Target, a PqqD family protein from Bacteria division WOR-3: MENPLPQILAKDPRYKSEAYVFVHDALGYTWQRLEQRRHVTGRELLEGIKDLALKRYGQMAHAVLRSWGVRTTDDFGNLVFNLVDAGLLSKTEEDRIEDFHAVYDFDDAFVGSYDIGDSSRTE

Starting binder, a 124-residue nanobody: QVQLQESGGGLVQAGGSLKLSCTASGLTYRINFAGWFRQIARKKREFVASIDWSDGSTNYLDSVKGRFIISRDDAKNTLYLQMNSLKPEDTAVYYCAALASPHIEVYENGKQYWGQGTQVTVSS

Structure prediction before any mutation:
Amino acid sequence: MENPLPQILAKDPRYKSEAYVFVHDALGYTWQRLEQRRHVTGRELLEGIKDLALKRYGQMAHAVLRSWGVRTTDDFGNLVFNLVDAGLLSKTEEDRIEDFHAVYDFDDAFVGSYDIGDSSRTE
Amino acid sequence: QVQLQESGGGLVQAGGSLKLSCTASGLTYRINFAGWFRQIARKKREFVASIDWSDGSTNYLDSVKGRFIISRDDAKNTLYLQMNSLKPEDTAVYYCAALASPHIEVYENGKQYWGQGTQVTVSS
């Protein structure tokens, strides 16, 4: 009945619903990995996003995120604050959208390692 | 065993065209997302194009947009990349990749599969 995602998508058409589901999953993933169970900061969330995307999608993570409209860490900030504005997430007064600005590059974060030791592969 | 097999690579003059194919066999799950990546010698692998199987939406690396067209044939589990107006900087090994899973739970990984690669060489 009250599913606020359609209203969010109508107001901000940059992102697919899958992006919001993923950010929500990543928040829970990150929260469970904290040494102390507390509010997840934007930086901690971005690290958890990187880890979860690699876990789920491997080197395809960049392509999957782009298909959702997510190209930069700034886009994750937009997703988070859209969820906050819709009442689906809470933030503290220390949480700022600027915490998501240009934190890492998706090619560096998600496209696989350089082929430094490709010598032994093969079998 | 799941295999992805690329074909259609080769040598072509700048301005020419090639069509790559990637056929999946041995899948136990439906493909839900697939794409093409390329690796230029001694550089990291980079995204080229993707297609979301659920709605057919596509995405492209900016430098290939308008020149490359990704498409699929669901009945054959086959992915294509039509490459037009090829440039020497498009020279690379091209890999197809697919995610195939019956569903993705919050904490479970999808299965990803990669082909062995096909060489595309664009001469000036």
């Amino acid at each position: 009945m009250e599913n606020p995602l359609p209203q969010i998508l109508a107001k901000d058409p940059r992102y697919k619903s899958e992006a919001y589901v993923f950010v929500h999953d990543a928040l829970g993933y990150t929260w469970q990995r904290l040494e102390q169970r507390r509010h997840v900061t934007g930086r901690e969330l971005l690290e958890g996003i990187k880890d979860l995307a690699l876990k789920r999608y491997g080197q395809m993570a960049h392509a999957v995120l782009r298909s959702w409209g997510v190209r930069t860490t700034d886009d994750f900030g937009n997703l988070v604050f859209n969820l906050v504005d819709a009442g689906l997430l809470s933030k503290t007064e220390e949480d700022r959208i600027e915490d998501f600005h240009a934190v890492y590059d998706f090619d560096d974060a998600f496209v696989g390692s350089y082929d430094i030791g490709d010598s032994s592969r093969t079998e | 065993q799941v295999q992805l097999q690329e074909s259609g690579g080769g040598l072509v003059q700048a301005g020419g065209s090639l069509k790559l194919s990637c056929t999946a066999s041995g899948l136990t799950y439906r493909i839900n997302f697939a794409g093409w990546f390329r690796q230029i010698a001694r550089k990291k692998r980079e995204f080229v194009a993707s297609i979301d199987w659920s709605d057919g939406s596509t995405n492209y690396l900016d430098s290939v947009k308008g020149r490359f067209i990704i498409s699929r044939d669901d009945a054959k589990n086959t992915l294509y990349l039509q490459m037009n107006s090829l440039k020497p900087e498009d020279t690379a090994v091209y890999y197809c990749a697919a995610l195939a899973s019956p569903h993705i739970e919050v904490y479970e990984n999808g299965k990803q599969y990669w082909g062995q690669g096909t060489q595309v060489t664009v001469s000036s």

The site is mostly helical. Its nonpolar residues include the target's Tyr57, Met60, Ala63 and Val64, with charged residues such as Lys16, Arg56 and Arg66 around them. Numbering runs sequentially along each chain rather than following an antibody scheme.

None of these binders has been made or tested; all structures and outcomes are computed. Each variant carries one substitution and is compared with the reference, the best design so far.

Problem: Is V106Q, in CDR3, harmful or helpful?

Solution: Neither, the prediction suggests. Neither valine nor the more polar glutamine holds a steady target contact here. Contacts gained elsewhere, including the binder's Phe37 and Arg45 against the target's Val111, bring no clear benefit. The reference is unchanged.

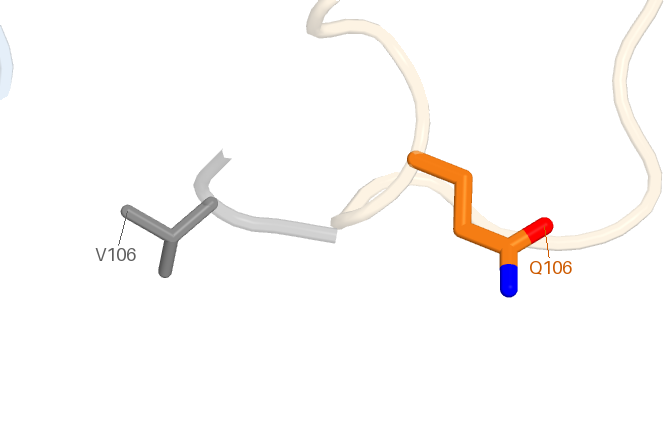
V106Q, with the old binder laid onto the new pose and no target residue close enough to draw; close-ups show old side chains in gray, new ones in orange and target residues in blue. The close-ups each come from a single predicted structure, whose polar contacts are dashed; the text follows the consensus of the predictions, so the two can differ.

Problem: Could F33P, in CDR1, give the binder a tighter hold?

Solution: No, the predicted hold stays similar. Phenylalanine lies against the target's Met60, Ala63, Val64 and Ser67, while the smaller proline keeps only Ala63 and Val64. The aromatic ring seems dispensable, but the substitution is not kept.

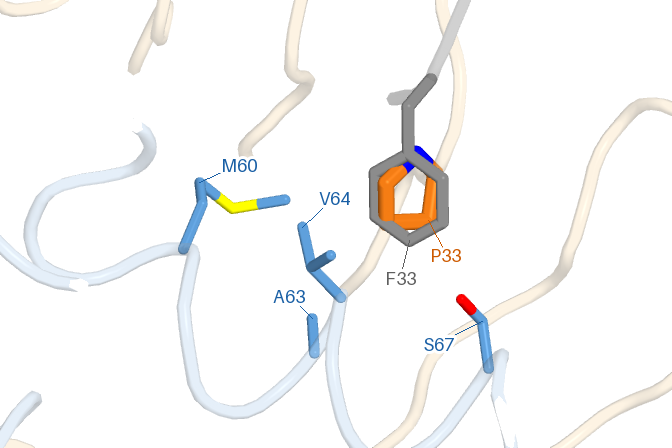
F33P with the target's Met60, Ala63, Val64 and Ser67.

Problem: True or false: G110Q, in CDR3, weakens binding.

Solution: False; predicted binding barely shifts. Glycine has no steady contact, and glutamine only grazes the target's Arg56 and Tyr57, probably too lightly to matter. Glycine stays.

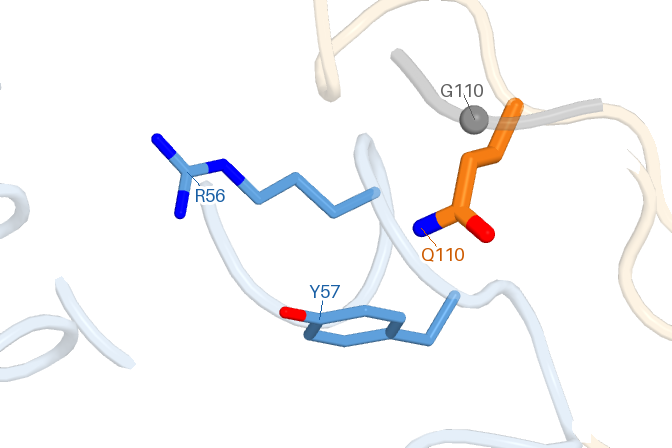
G110Q with the target's Arg56 and Tyr57.

Problem: With V106L in CDR3, would the complex be more or less stable?

Solution: About equally stable, as modelled. Leucine, like valine, finds no lasting partner, although the binder's neighboring Tyr107 now meets the target's Tyr57. Polar and nonpolar replacements fare alike, suggesting that position 106 contributes little. Valine stays.

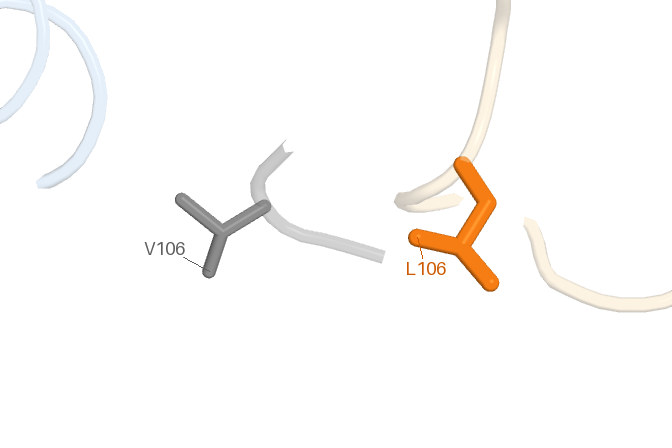
V106L, with the old binder laid onto the new pose and no target residue near enough to show.

Problem: Tell me plainly whether L99G, in CDR3, helps or harms binding.

Solution: It harms predicted binding severely. Leucine rests against the target's Tyr57 and Met60; with glycine, the binder cannot be placed with confidence. Removing the side chain probably empties a central hydrophobic contact and may also loosen the loop. Leucine stays.

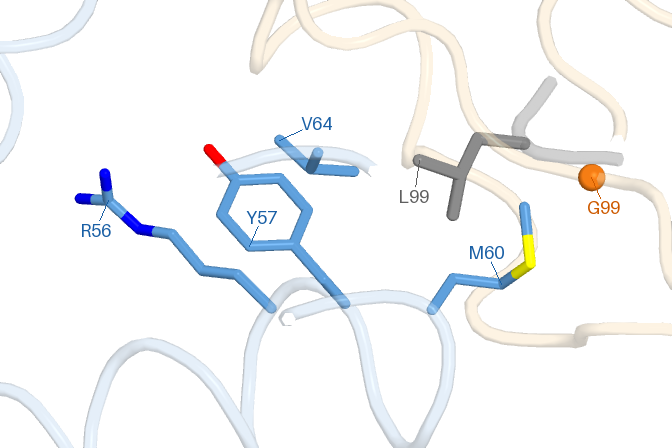
L99G with the target's Arg56, Tyr57, Met60 and Val64.

Problem: Can I make Y107W, in CDR3, without expecting to lose binding?

Solution: Yes, binding is predicted to improve. Tyrosine brushes the target's Lys55 and Arg56, and tryptophan brushes only Arg56. Elsewhere, the binder's Arg45 gains contact with the target's Ile116, while its Asp62 loses a salt bridge to the target's Arg71. These contacts do not clearly explain the gain. This variant becomes the reference.

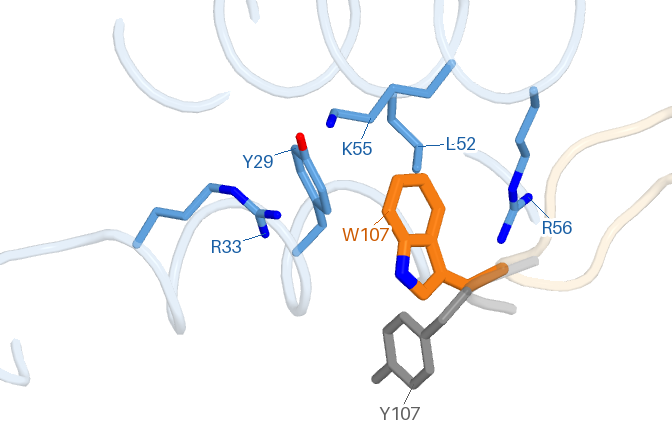
Y107W with the target's Tyr29, Arg33, Leu52, Lys55 and Arg56.

Problem: Is E105Y, in CDR3, harmful or helpful?

Solution: Neither, by the computed outcome. Glutamate has no steady partner, and tyrosine only skims the target's Glu18. Trading the charge for a ring seems to matter little this far from the surface, and the variant is set aside.

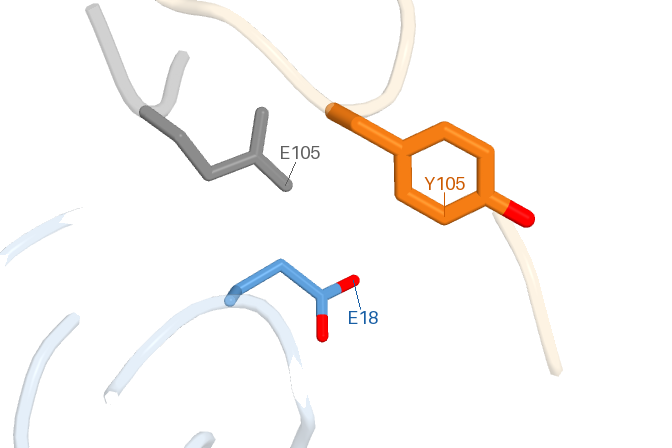
E105Y with the target's Glu18, the old binder laid onto the new pose.

Problem: Could L99V, in CDR3, tighten the binder's hold?

Solution: No, a looser hold is predicted. Valine still touches the target's Tyr57 and Met60, but the pose shifts, and the binder's Arg45 and Phe47 lose their packing against the target's Ile116 and Arg66, respectively. Taken with the glycine variant, this suggests that leucine's length matters as well as its hydrophobicity. Leucine stays.

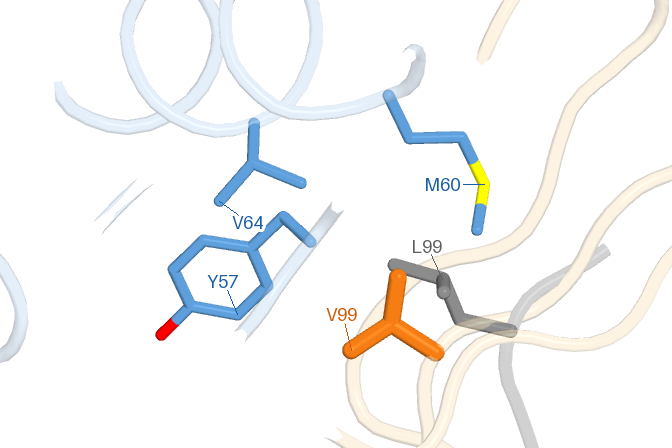
L99V with the target's Tyr57, Met60 and Val64.

Problem: True or false: E108R, in CDR3, makes a weaker binder.

Solution: False, it is predicted to be stronger. Glutamate only grazes the target's Arg56. Arginine forms a salt bridge with the target's Asp25 and lies against Arg56, despite their like charges. The pose shifts, and the binder's Trp107 gains packing against the target's Glu18 and Val64 and a backbone hydrogen bond to Tyr57. Both the new charge pair and the reseated tryptophan plausibly contribute. This variant is the new reference.

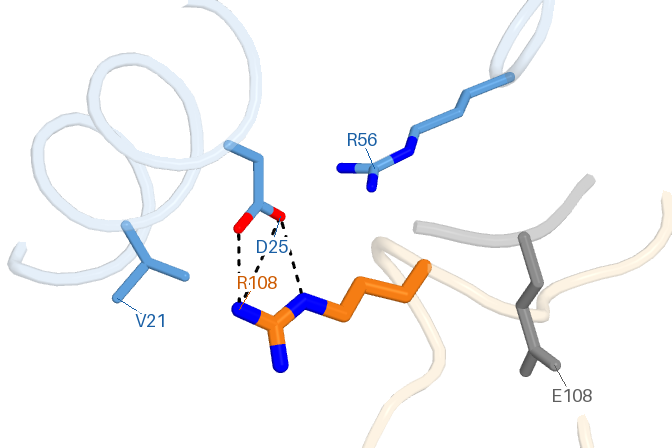
E108R with the target's Val21, Asp25 and Arg56.

Problem: If D52Y went into CDR2, would the complex be more or less stable?

Solution: Less stable, in the prediction. Aspartate forms a salt bridge with the target's Lys16. Tyrosine instead lies against Lys16 and Trp68 and hydrogen-bonds to Glu18. The added contacts apparently cannot replace the charge pair, so aspartate stays.

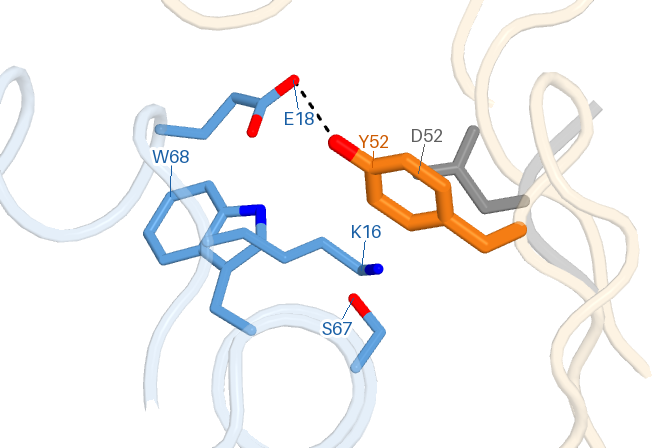
D52Y with the target's Lys16, Glu18, Ser67 and Trp68.

Problem: Put plainly, does Q112N, in CDR3, help or harm binding?

Solution: Neither, really, as modelled. In the current reference, glutamine hydrogen-bonds to the backbone of the target's Arg56 and nestles against Tyr57 and Met60. Asparagine, a shorter amide, preserves all of this, which probably explains the similar outcome. Glutamine stays.

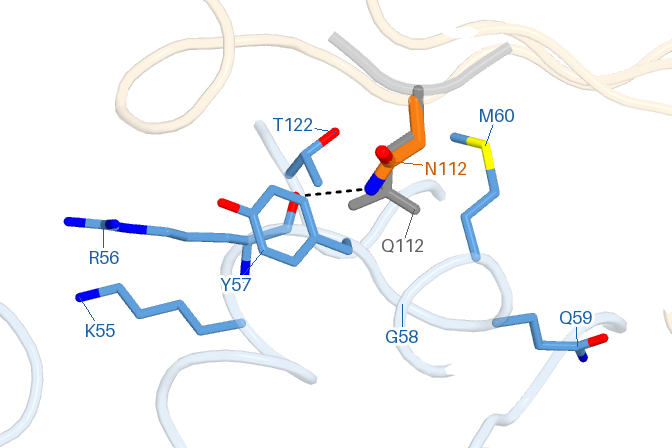
Q112N with the target's Lys55 through Met60.

Problem: Can I put A97I into CDR3 without worrying about binding?

Solution: Yes, binding is expected to hold steady. Alanine and isoleucine both touch the target's Met60. The extra bulk seems to fit but reaches no new partner, and alanine is retained.

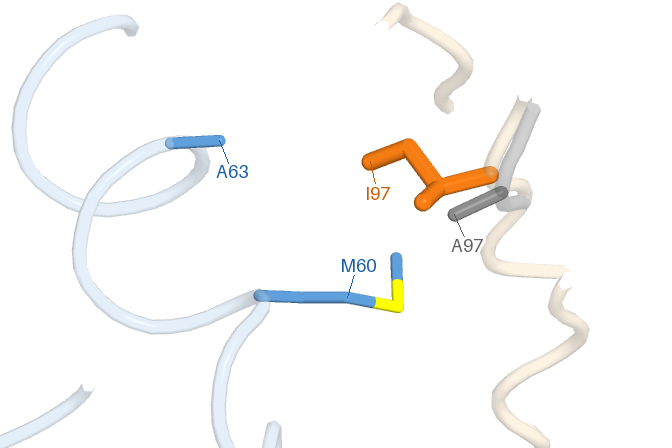
A97I with the target's Met60 and Ala63.

Problem: Is Q112E, in CDR3, harmful or helpful?

Solution: Very harmful, according to the prediction. Glutamate gives up glutamine's hydrogen bond to the target's Arg56 backbone and its contact with Tyr57. It instead touches Gly58 and Met60 and bonds to the backbone of Gln59 and Met60. Unlike an amide, a carboxylate cannot donate a hydrogen bond to a backbone carbonyl, and burying its charge is likely costly. The substitution is dropped.

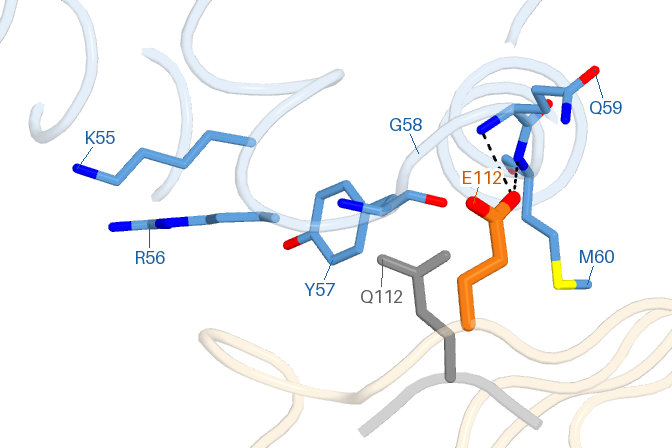
Q112E with the target's Lys55 through Met60.

Problem: Could R30P, in CDR1, give a tighter hold on the target?

Solution: No, the modelled hold is much the same. Neither arginine nor proline makes steady contact with the target, and the loop appears to tolerate the more rigid residue. Arginine stays.

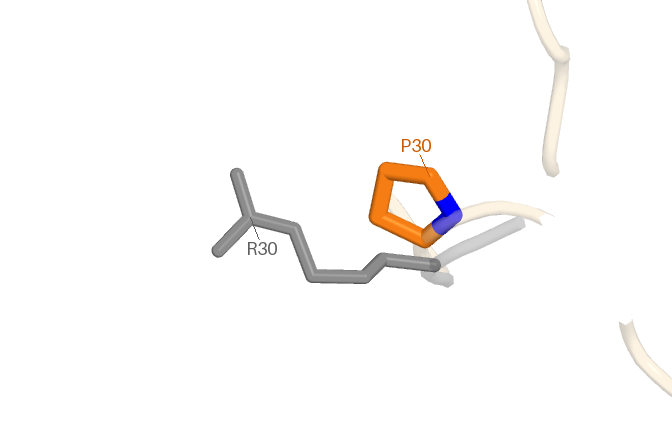
R30P, with no target residue close enough to draw.

Problem: True or false: Q112F, in CDR3, weakens binding.

Solution: True, predicted binding weakens. Phenylalanine lies against the target's Tyr57 and Gly58 but loses the Arg56 backbone bond and the Met60 contact. The binder's Leu99 also parts from the target's Tyr57. The variants at position 112 together suggest that it suits a neutral hydrogen-bond donor. Glutamine stays.

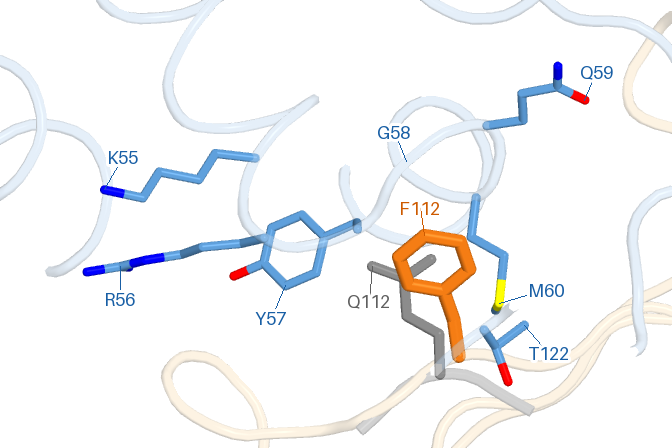
Q112F with the target's Lys55 through Met60.

Problem: Would G110V, in CDR3, make the complex more or less stable?

Solution: More stable, as computed. Where glycine has no steady contact, valine settles against the target's Tyr57, and the binder's Trp107 now packs against that residue too. A compact nonpolar group probably suits this aromatic surface better than the glutamine tried earlier, though that variant came from a different reference. Valine is kept.

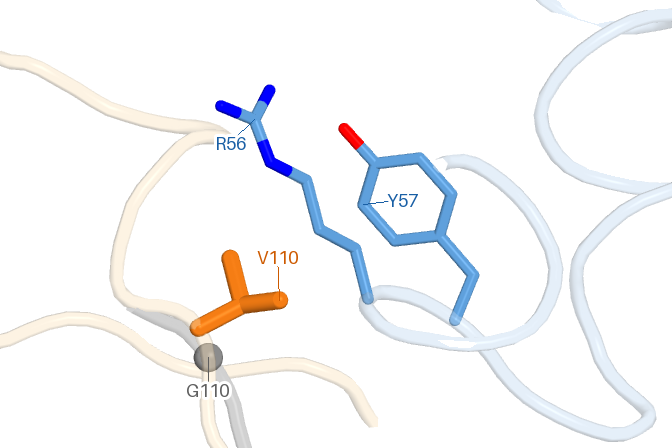
G110V with the target's Arg56 and Tyr57.

The best design combines Y107W, E108R and G110V, all in CDR3. Its modelled interface is confident, and it is predicted to bind far better than the starting binder.

Final sequence: QVQLQESGGGLVQAGGSLKLSCTASGLTYRINFAGWFRQIARKKREFVASIDWSDGSTNYLDSVKGRFIISRDDAKNTLYLQMNSLKPEDTAVYYCAALASPHIEVWRNVKQYWGQGTQVTVSS

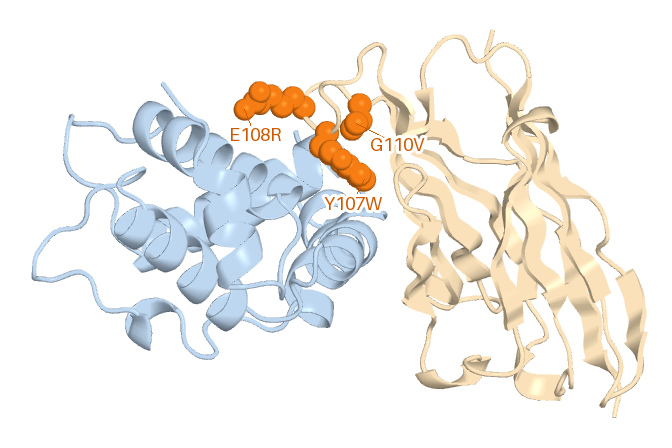
The final complex, with the target in pale blue, the binder in pale orange and side chains that differ from the start as orange spheres.

For this target, the predictions favor hydrophobic cover over its Tyr57, Met60 and Val64. The binder supplies this with a full-length leucine at 99, a small nonpolar side chain at 110 and tryptophan at 107, which ends up against the target's Glu18, Tyr57, Val64 and Trp68. The binder's framework residues Phe37, Phe47 and Trp114 extend that cover, though they were never varied.

Around this patch, the predictions favor matched polar groups on the binder: an acid at 52 for the target's Lys16, arginine at 108 for its Asp25, and a neutral amide at 112 for its Arg56 backbone. They argue against shortening the binder's Leu99, trading its Asp52 for an aromatic ring, or placing an acid or a bulky ring at 112. The substitutions tried at binder positions 30, 33, 97, 105 and 106 make little predicted difference.